The target is molybdenum cofactor guanylyltransferase from Acinetobacter.

Target sequence: MAIVQYSQLGALILAGGLGSRMGYQNKGLIKFGRYHLIDPVLNILKQHCAYVAISANQDIEQYSNKNVDVWADQTPWKGLGPLAGVNSSVPYFPENIQYIQVVPCDSPFINSNVIQKLFEKLKTSDALAVYAQTSSQIYPVIFQFKRAALIQLSEYLMASNKHSIRRWLSEIGAIAVNFEDDDIFINMNDMQTLNQYLPMREKLCH

Starting binder sequence: MRVDWQSVFERYRREADREYRTRDGRQNLFISLVAEAGRDDPGAREIAREFLAAARANRGLTDAEFEAAVDRFIARLAALQ

The two are predicted to dock like this:
């Protein structure tokens, strides 16, 4: 039994990026085999999280067809990067959600171990947040935080218009959690990478 | 341009009781309404920052205490005129 759903864990998928490296389509809706790139991320999150939502500023109608709540950036957070999506959505999550997993829509190989290991560390720690790393690099966009951190996030975003996830996590004393394999964190940044991993994608969506 | 802060406060109360029942939701509702209405007023932005700092410093407020604090910040916003 590797699948455990946590009644207090929610998730937010960041699909609001303005990148166009893969044409003019939103990355989450690019085809990856017979699915959209976001679909394996939705699937793994629904297995472990009691609530799953998408942060998106384009293609909202198409994301709404995924049968989860879709949140657009709201004033005053508009234009402040991916943390704007967090502050525009998480305050309105169901009250039973006290911990939030944040993941990008373009990292389709994120698995149960990532979600469970981050949650176990966060729940047993005094820290407000945890994030993924390996011996070779840090993955700040793959993080979990306690809902109580929203006050600090609001303060951080109000202080200037240019804030990164990595800097915010550092300022609140977030704890890194070690993983051995960078491949579970691969994002699909361009068509070459997507085509390289397309055959393995079919194995994940069953 | 003058801001009708009393109207902003009435909207906060109406929406908070109906749609934003968590403490986090009410806090974000207040900040969002103040930032929208007072976007051209540096004093309003400063008061919003003080509201967040106060909320961080005292997370143990009862709902009644929290709403009393909101009333005090609204009064300060109204006094910016």
């Amino acid at each position: 039994m590797a699948i455990v759903q946590y009644s207090q864990l929610g998730a937010l998928i960041l699909a609001g990026g303005l990148g166009s490296r893969m044409g003019y389509q939103n990355k989450g809706l690019i085809k990856f085999g017979r699915y959209h790139l976001i679909d394996p991320v939705l699937n793994i999150l629904k297995q472990h999280c009691a609530y799953v939502a998408i942060s998106a500023n384009q293609d909202i109608e198409q994301y709404s067809n995924k049968n989860v709540d879709v949140w657009a950036d709201q004033t005053p957070w508009k234009g402040l990067g991916p943390l704007a999506g967090v502050n525009s959505s998480v305050p309105y999550f169901p009250e039973n959600i006290q911990y939030i997993q944040v993941v990008p829509c373009d990292s389709p190989f994120i698995n149960s171990n990532v979600i469970q290991k981050l949650f176990e560390k966060l729940k047993t720690s005094d820290a407000l947040a945890v994030y993924a790393q390996t011996s070779s690099q840090i993955y700040p966009v793959i993080f979990q935080f306690k809902r109580a951190a929203l006050i600090q996030l609001s303060e951080y975003l109000m202080a200037s218009n240019k804030h990164s996830i990595r800097r915010w996590l550092s300022e609140i004393g977030a704890i890194a959690v070690n993983f051995e394999d960078d491949d579970i964190f691969i994002n699909m940044n361009d068509m070459q990478t997507l085509n390289q991993y397309l055959p393995m994608r079919e194995k994940l969506c069953h | 341009m003058r801001v009708d802060w009393q109207s902003v406060f009435e909207r906060y109360r109406r929406e908070a009781d109906r749609e934003y029942r968590t403490r986090d939701g009410r806090q974000n509702l207040f900040i969002s309404l103040v930032a929208e209405a007072g976007r051209d007023d540096p004093g309003a932005r400063e008061i919003a920052r003080e509201f967040l700092a106060a909320a961080r410093a005292n997370r143990g407020l009862t709902d009644a205490e929290f709403e009393a604090a909101v009333d005090r910040f609204i009064a300060r916003l109204a006094a910016l005129q």

The structures and the effects on binding described here are all computed, so they are informed guesses rather than measurements.

The variant with serine in place of Asp24, glutamine in place of Asn28 and leucine in place of Ala35 is predicted to gain a great deal of affinity. The starting binder has no reliable docking position, but with these mutations in helix 2 it settles onto the target. Ser24 hydrogen-bonds to the target's Arg147 and Pro91 backbone. Gln28 lies against the target's Trp77, Pro91 and Tyr92, hydrogen-bonding to Ser154 and the Asn87 backbone. Leu35 covers a hydrophobic patch formed by the target's Pro76, Trp77 and Met158. Any of the three could be responsible, and all carry forward in the best design so far.

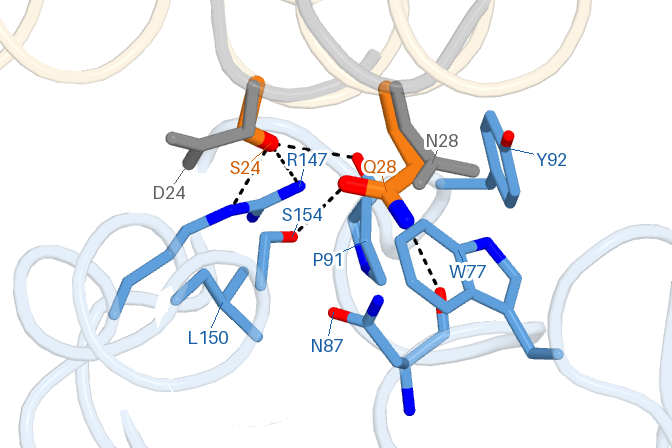
Glutamine in place of Asn28 and serine in place of Asp24 near the target's Asn87, Pro91 and Arg147, with old side chains gray, new ones orange and target residues blue. Each close-up shows one of several predicted models, with close polar atoms joined by dashes; the discussion ignores those that don't recur across predictions.

For glutamate in place of Ser24, asparagine in place of Gln28 and proline in place of Ala57, the predicted outcome is a large loss. The binder no longer docks convincingly. Glutamate may be too long for serine's spot beside the target's Pro91, and asparagine too short to reach the Asn87 backbone. Ala57 has no lasting target contact, but a proline there could distort helix 3.

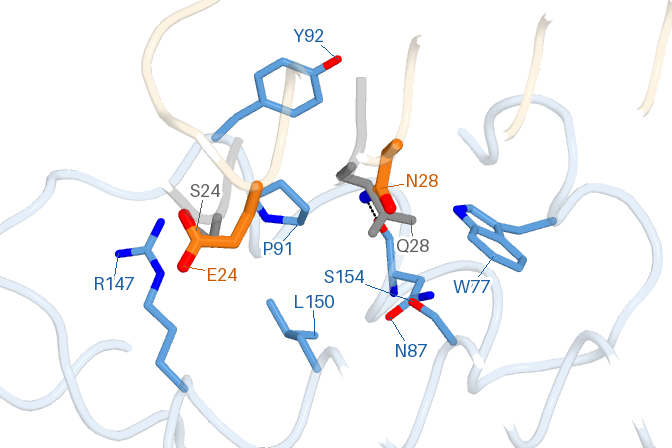
Asparagine in place of Gln28 and glutamate in place of Ser24, with the target's Asn87, Pro91 and Arg147.

With leucine in place of Ala48, histidine in place of Arg49 and serine in place of Ala53, predicted affinity goes down. Binder positions 48 and 49, in helix 3, go from grazing the target's Met158 to packing against it, while position 53 still only brushes Glu155. Meanwhile the binder's Leu52 trades Ser154 for Met158, and Gln28 loses its hydrogen bond to the target's Asn87. Extra bulk around the methionine may nudge the binder out of position.

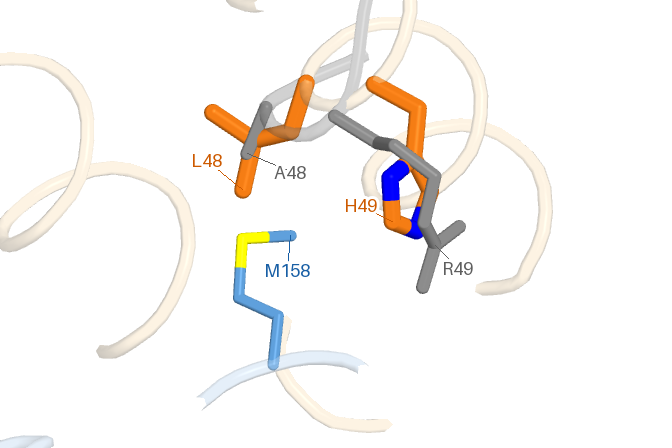
Leucine in place of Ala48 and histidine in place of Arg49, beside the target's Met158.

Binding after putting arginine in place of Gln28, asparagine in place of Arg49 and leucine in place of Arg56 is predicted to deteriorate sharply. No dependable complex emerges. The binder's Arg56 normally rests on the target's Gln152 and forms a salt bridge with Glu155, which leucine cannot do. Arginine may also be too large for Gln28's site, while Arg49 has little contact to lose.

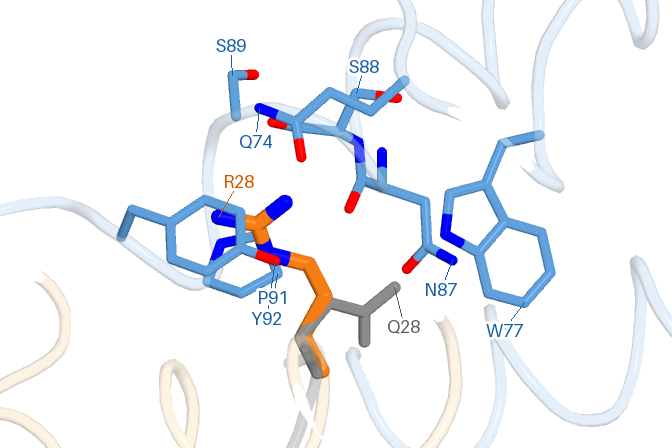
Arginine in place of Gln28, overlaid on the earlier design's pose, with the target's Trp77, Asn87, Pro91 and Tyr92.

The variant carrying histidine in place of Arg45, methionine in place of Arg49 and asparagine in place of Leu52 is expected to lose much of its affinity. Its placement on the target becomes uncertain. Histidine may not reach the target's Met158 backbone, to which Arg45 hydrogen-bonds. I also suspect the polar asparagine, a poor substitute for a leucine that packs along the target helix at Ile151, Ser154 and Glu155.

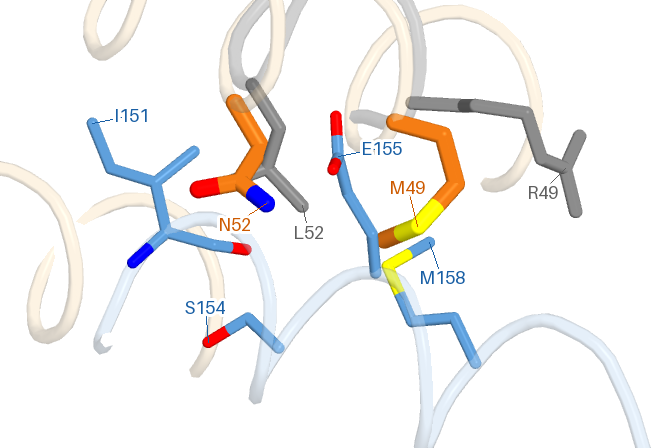
Asparagine in place of Leu52 and methionine in place of Arg49, superposed on the earlier pose, with the target's Ile151, Ser154, Glu155 and Met158.

The modelled result of threonine in place of Gln28 and valine in place of Ala48 is weaker engagement of the target. Threonine still touches the target's Pro91 and Tyr92 but makes neither of glutamine's hydrogen bonds, presumably because it is too short. The target's Trp77 also loses its contacts with binder positions 28, 32 and 35. Val48 packs on the target's Met158, but again added contact there comes without an overall gain.

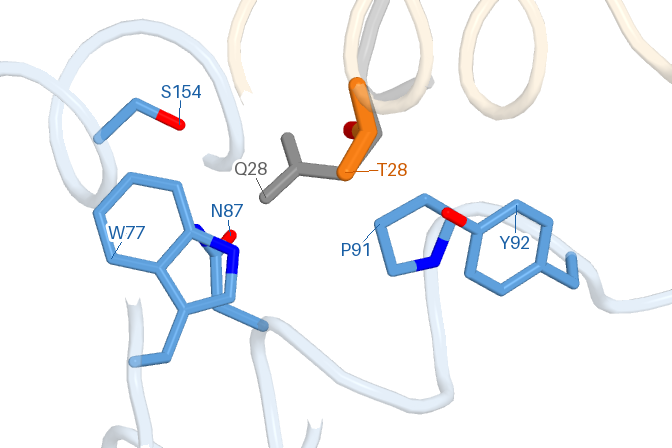
Threonine in place of Gln28, with the target's Trp77, Asn87, Pro91, Tyr92 and Ser154.

With glutamine in place of Met1 and valine in place of Leu29, predicted affinity goes up. The contacts do not explain why. The binder's first residue has no persistent target contact either way, and valine in helix 2 skims the target's Tyr92 just as leucine does. The binder's Gln28 and Ile31 actually lose packing against the target's Trp77. Both mutations join the best design so far.

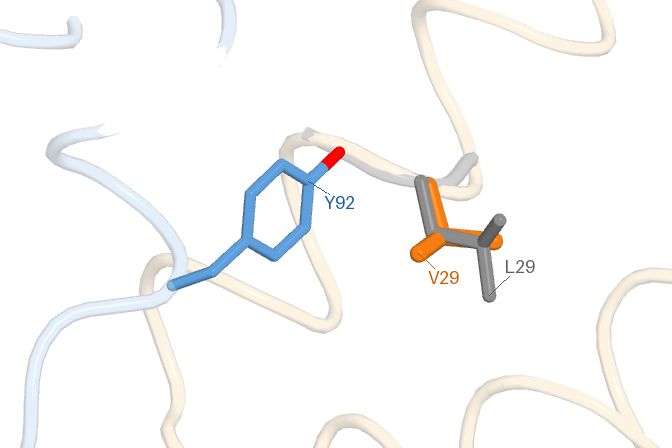
Valine in place of Leu29, next to the target's Tyr92.

Binding with valine in place of Tyr20 and serine in place of Gln28 is computed to weaken. Val20, in the loop before helix 2, still packs on the target's Tyr92, but the short Ser28 keeps only Pro91, giving up Tyr92 and the Asn87 hydrogen bond. The binder's Thr22 and Ser24 both lose their hydrogen bonds to the target's Pro91 backbone. New contacts, including a hydrogen bond from binder Glu15 to target Tyr92, apparently do not compensate.

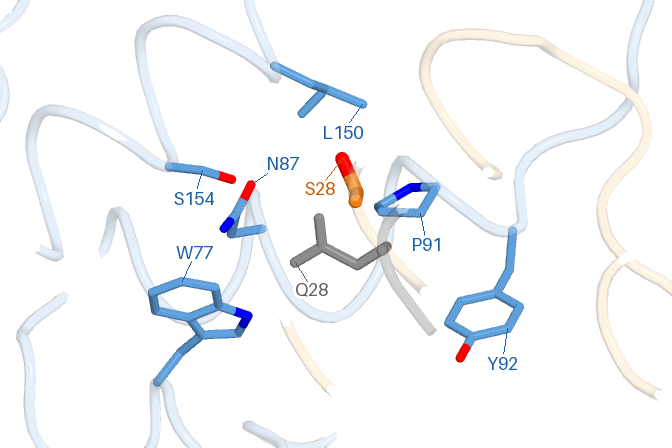
Serine in place of Gln28, with the target's Asn87, Pro91 and Tyr92.

The variant with isoleucine in place of Ser24, leucine in place of Gly25 and tyrosine in place of Leu35 is predicted to bind far more weakly. It finds no settled position. Isoleucine lacks serine's hydrogen-bonding hydroxyl, and Gly25 comes close enough to the target's Pro91 for a backbone-to-backbone hydrogen bond, probably leaving little room for a side chain. Tyrosine may likewise overfill the target's patch at Pro76, Trp77 and Met158.

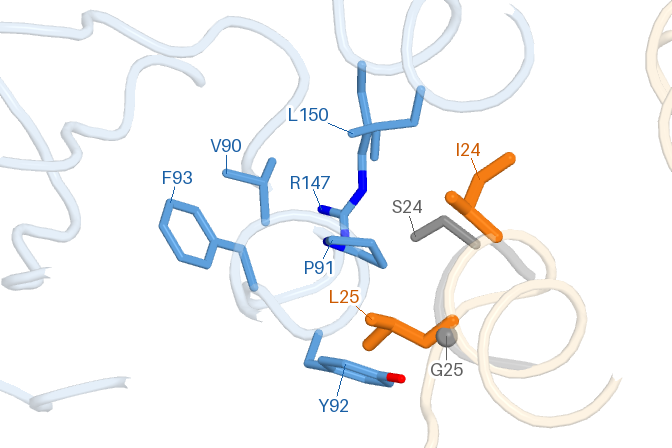
Isoleucine in place of Ser24 and leucine in place of Gly25, laid over the earlier pose, with the target's Pro91, Tyr92 and Arg147.

For glutamate in place of Arg49, glutamine in place of Arg56 and tyrosine in place of Arg59, the expected outcome is a severe loss of binding. The docking is no longer trustworthy. Neutral glutamine cannot keep Arg56's salt bridge to the target's Glu155, and tyrosine may not reproduce the hydrogen bond from Arg59, in the loop after helix 3, to the target's Ala148 backbone. This face of the binder also becomes much less positive, which may disfavor its approach to Glu155.

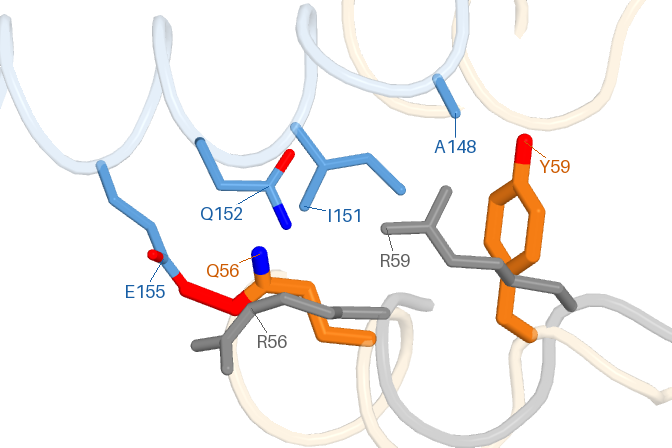
Glutamine in place of Arg56 and tyrosine in place of Arg59, with the target's Ala148, Ile151, Gln152 and Glu155.

With leucine in place of Ser32, tyrosine in place of Arg56 and leucine in place of Ala69, predicted affinity falls steeply. The complex is poorly defined. Leucine cannot make Ser32's hydrogen bond to the target's Trp77. Tyrosine might pack on the target's Ile151 and Gln152 as arginine does, but it offers Glu155 no charge. Ala69, in helix 4, makes no regular contact with the target.

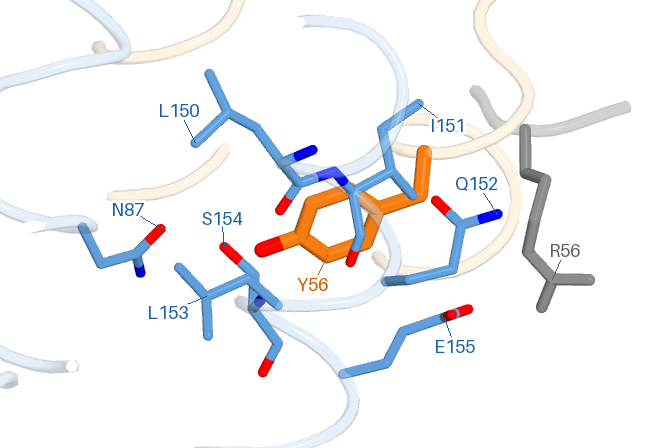
Tyrosine in place of Arg56, overlaid on the earlier pose, with the target's Ile151, Gln152 and Glu155.

Binding after putting lysine in place of Arg49 and phenylalanine in place of Ala55 is predicted to worsen greatly. The binder still docks, and lysine grazes the target's Met158 as arginine does, but Phe55 loses alanine's slight touch on Ile151. The binder's Gln28, Ser32 and Arg59 lose their hydrogen bonds to the target's Asn87, Trp77 and Ala148, respectively, and Gln28 bonds to Trp77 instead. The bulky ring seems the likelier cause of this rearrangement, though neither mutation is tested alone.

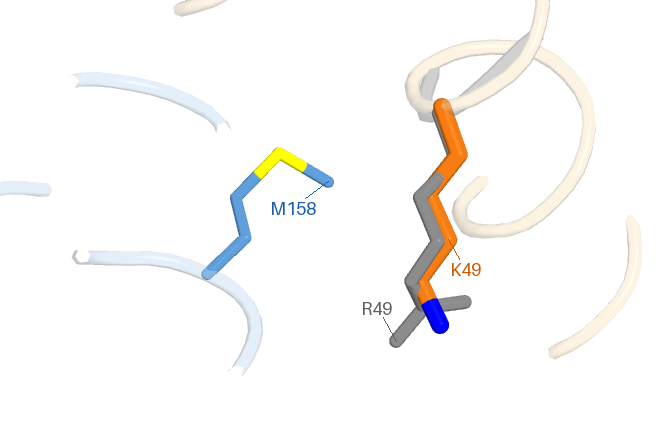
Lysine in place of Arg49, beside the target's Met158.

The variant with leucine in place of Gln28 and glutamine in place of Arg59 is expected to lose affinity heavily. It has no convincing bound arrangement. Leucine is about glutamine's size but cannot hydrogen-bond to the target's Asn87 backbone, and glutamine at 59 may fall short of the target's Ala148. Every replacement for Gln28 so far accompanies a predicted loss, suggesting that both its reach and its amide matter.

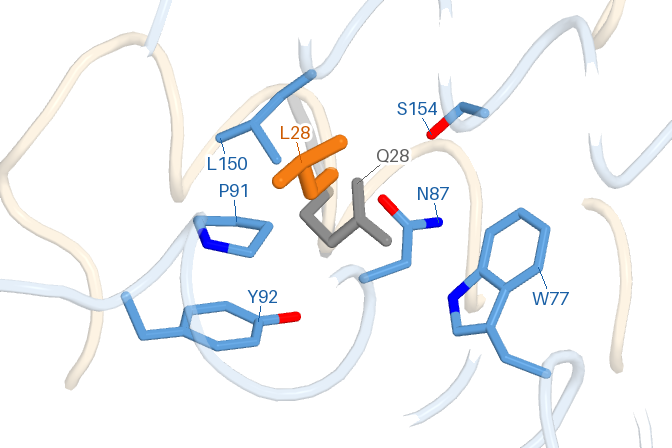
Leucine in place of Gln28, superposed on the earlier pose, with the target's Asn87, Pro91 and Tyr92.

The computed outcome of valine in place of Tyr20 and valine in place of Ile31 is a loss of affinity. Val20 stays against the target's Tyr92, and Val31 packs on Trp77, which isoleucine hardly touches. However, the binder's Thr22 moves toward the target's Arg147, and both it and Ser24 lose their hydrogen bonds to the Pro91 backbone. The same bonds vanish in the earlier Val20 variant, so the tyrosine ring may help hold this loop in register.

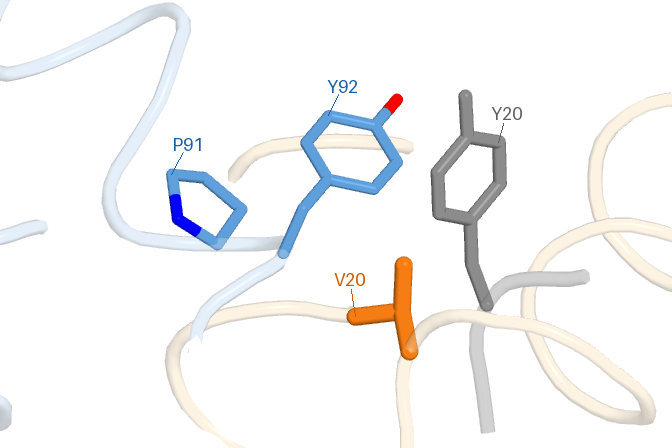
Valine in place of Tyr20, with the target's Pro91 and Tyr92.

With isoleucine in place of Leu35 and glutamine in place of Arg56, modelled affinity drops a long way. The binder cannot be placed reliably. Isoleucine is just as hydrophobic as leucine, but it branches closer to the backbone and may fit the target's Pro76, Trp77 and Met158 poorly. The salt bridge to the target's Glu155 is again removed, as in each earlier variant lacking Arg56, none of which docks convincingly.

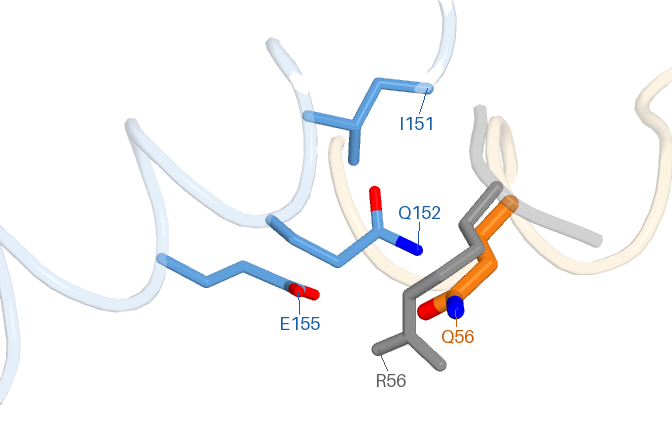
Glutamine in place of Arg56, laid over the earlier pose, with the target's Ile151, Gln152 and Glu155.

Binding with threonine in place of Val29 and aspartate in place of Glu36 is predicted to remain comparable. Both mutations in helix 2 roughly preserve shape or charge. Thr29 gains a backbone-mediated hydrogen bond to the target's Tyr92, and Asp36 rests on Thr75 as glutamate does. With no clear advantage, neither is carried forward.

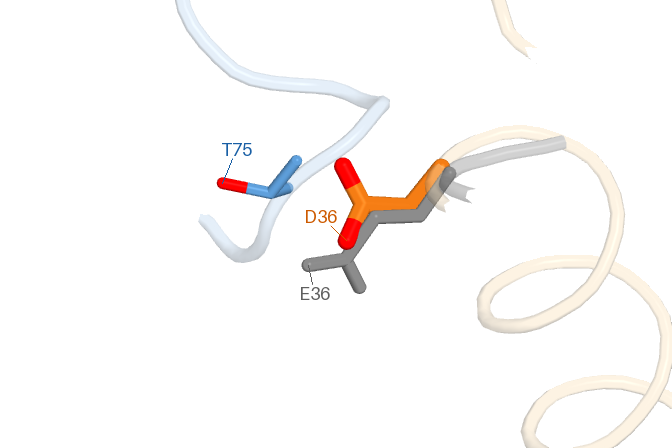
Aspartate in place of Glu36, beside the target's Thr75.

The best design overall has glutamine in place of Met1, serine in place of Asp24, glutamine in place of Asn28, valine in place of Leu29 and leucine in place of Ala35. It has a well-defined modelled interface and is predicted to bind far better than the starting binder.

Final binder sequence: QRVDWQSVFERYRREADREYRTRSGRQQVFISLVLEAGRDDPGAREIAREFLAAARANRGLTDAEFEAAVDRFIARLAALQ

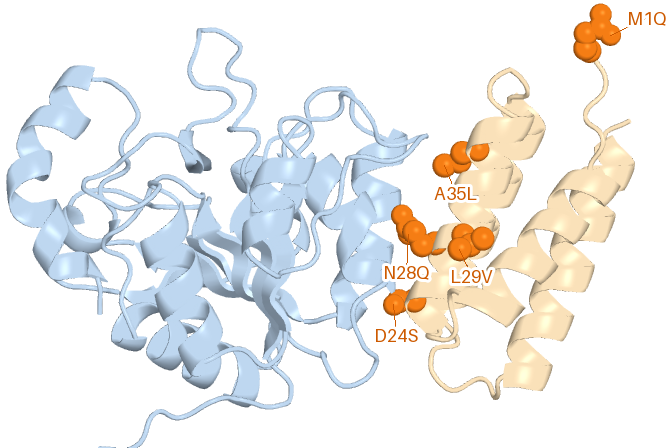
The whole final complex, with the target pale blue, the binder pale orange and side chains that differ from the start as orange spheres.

The predictions favor a binder that grips this target with helices 2 and 3 and their neighboring loops, though the mutations come in groups and individual roles are inferred. Around the target's Pro91 and Tyr92, they favor the binder's aromatic Tyr20, small hydroxyl side chains at 22 and 24, glycine at 25, and glutamine at 28 to reach the Asn87 backbone. At the target's Trp77, they favor a hydrogen bond from Ser32 and hydrophobic cover from Leu35. Along the target's Ala148 to Met158, they favor hydrophobic Leu52, a positive Arg56 opposite Glu155, and the long Arg45 and Arg59 to reach the backbone. Binder positions 29 and 36 appear to tolerate conservative changes. The things to avoid are bulk at binder positions 24, 25, 48 and 55, shortening Gln28 or removing its amide, losing the charge at 56, and adding side-chain packing at the expense of hydrogen bonds to the target's backbone.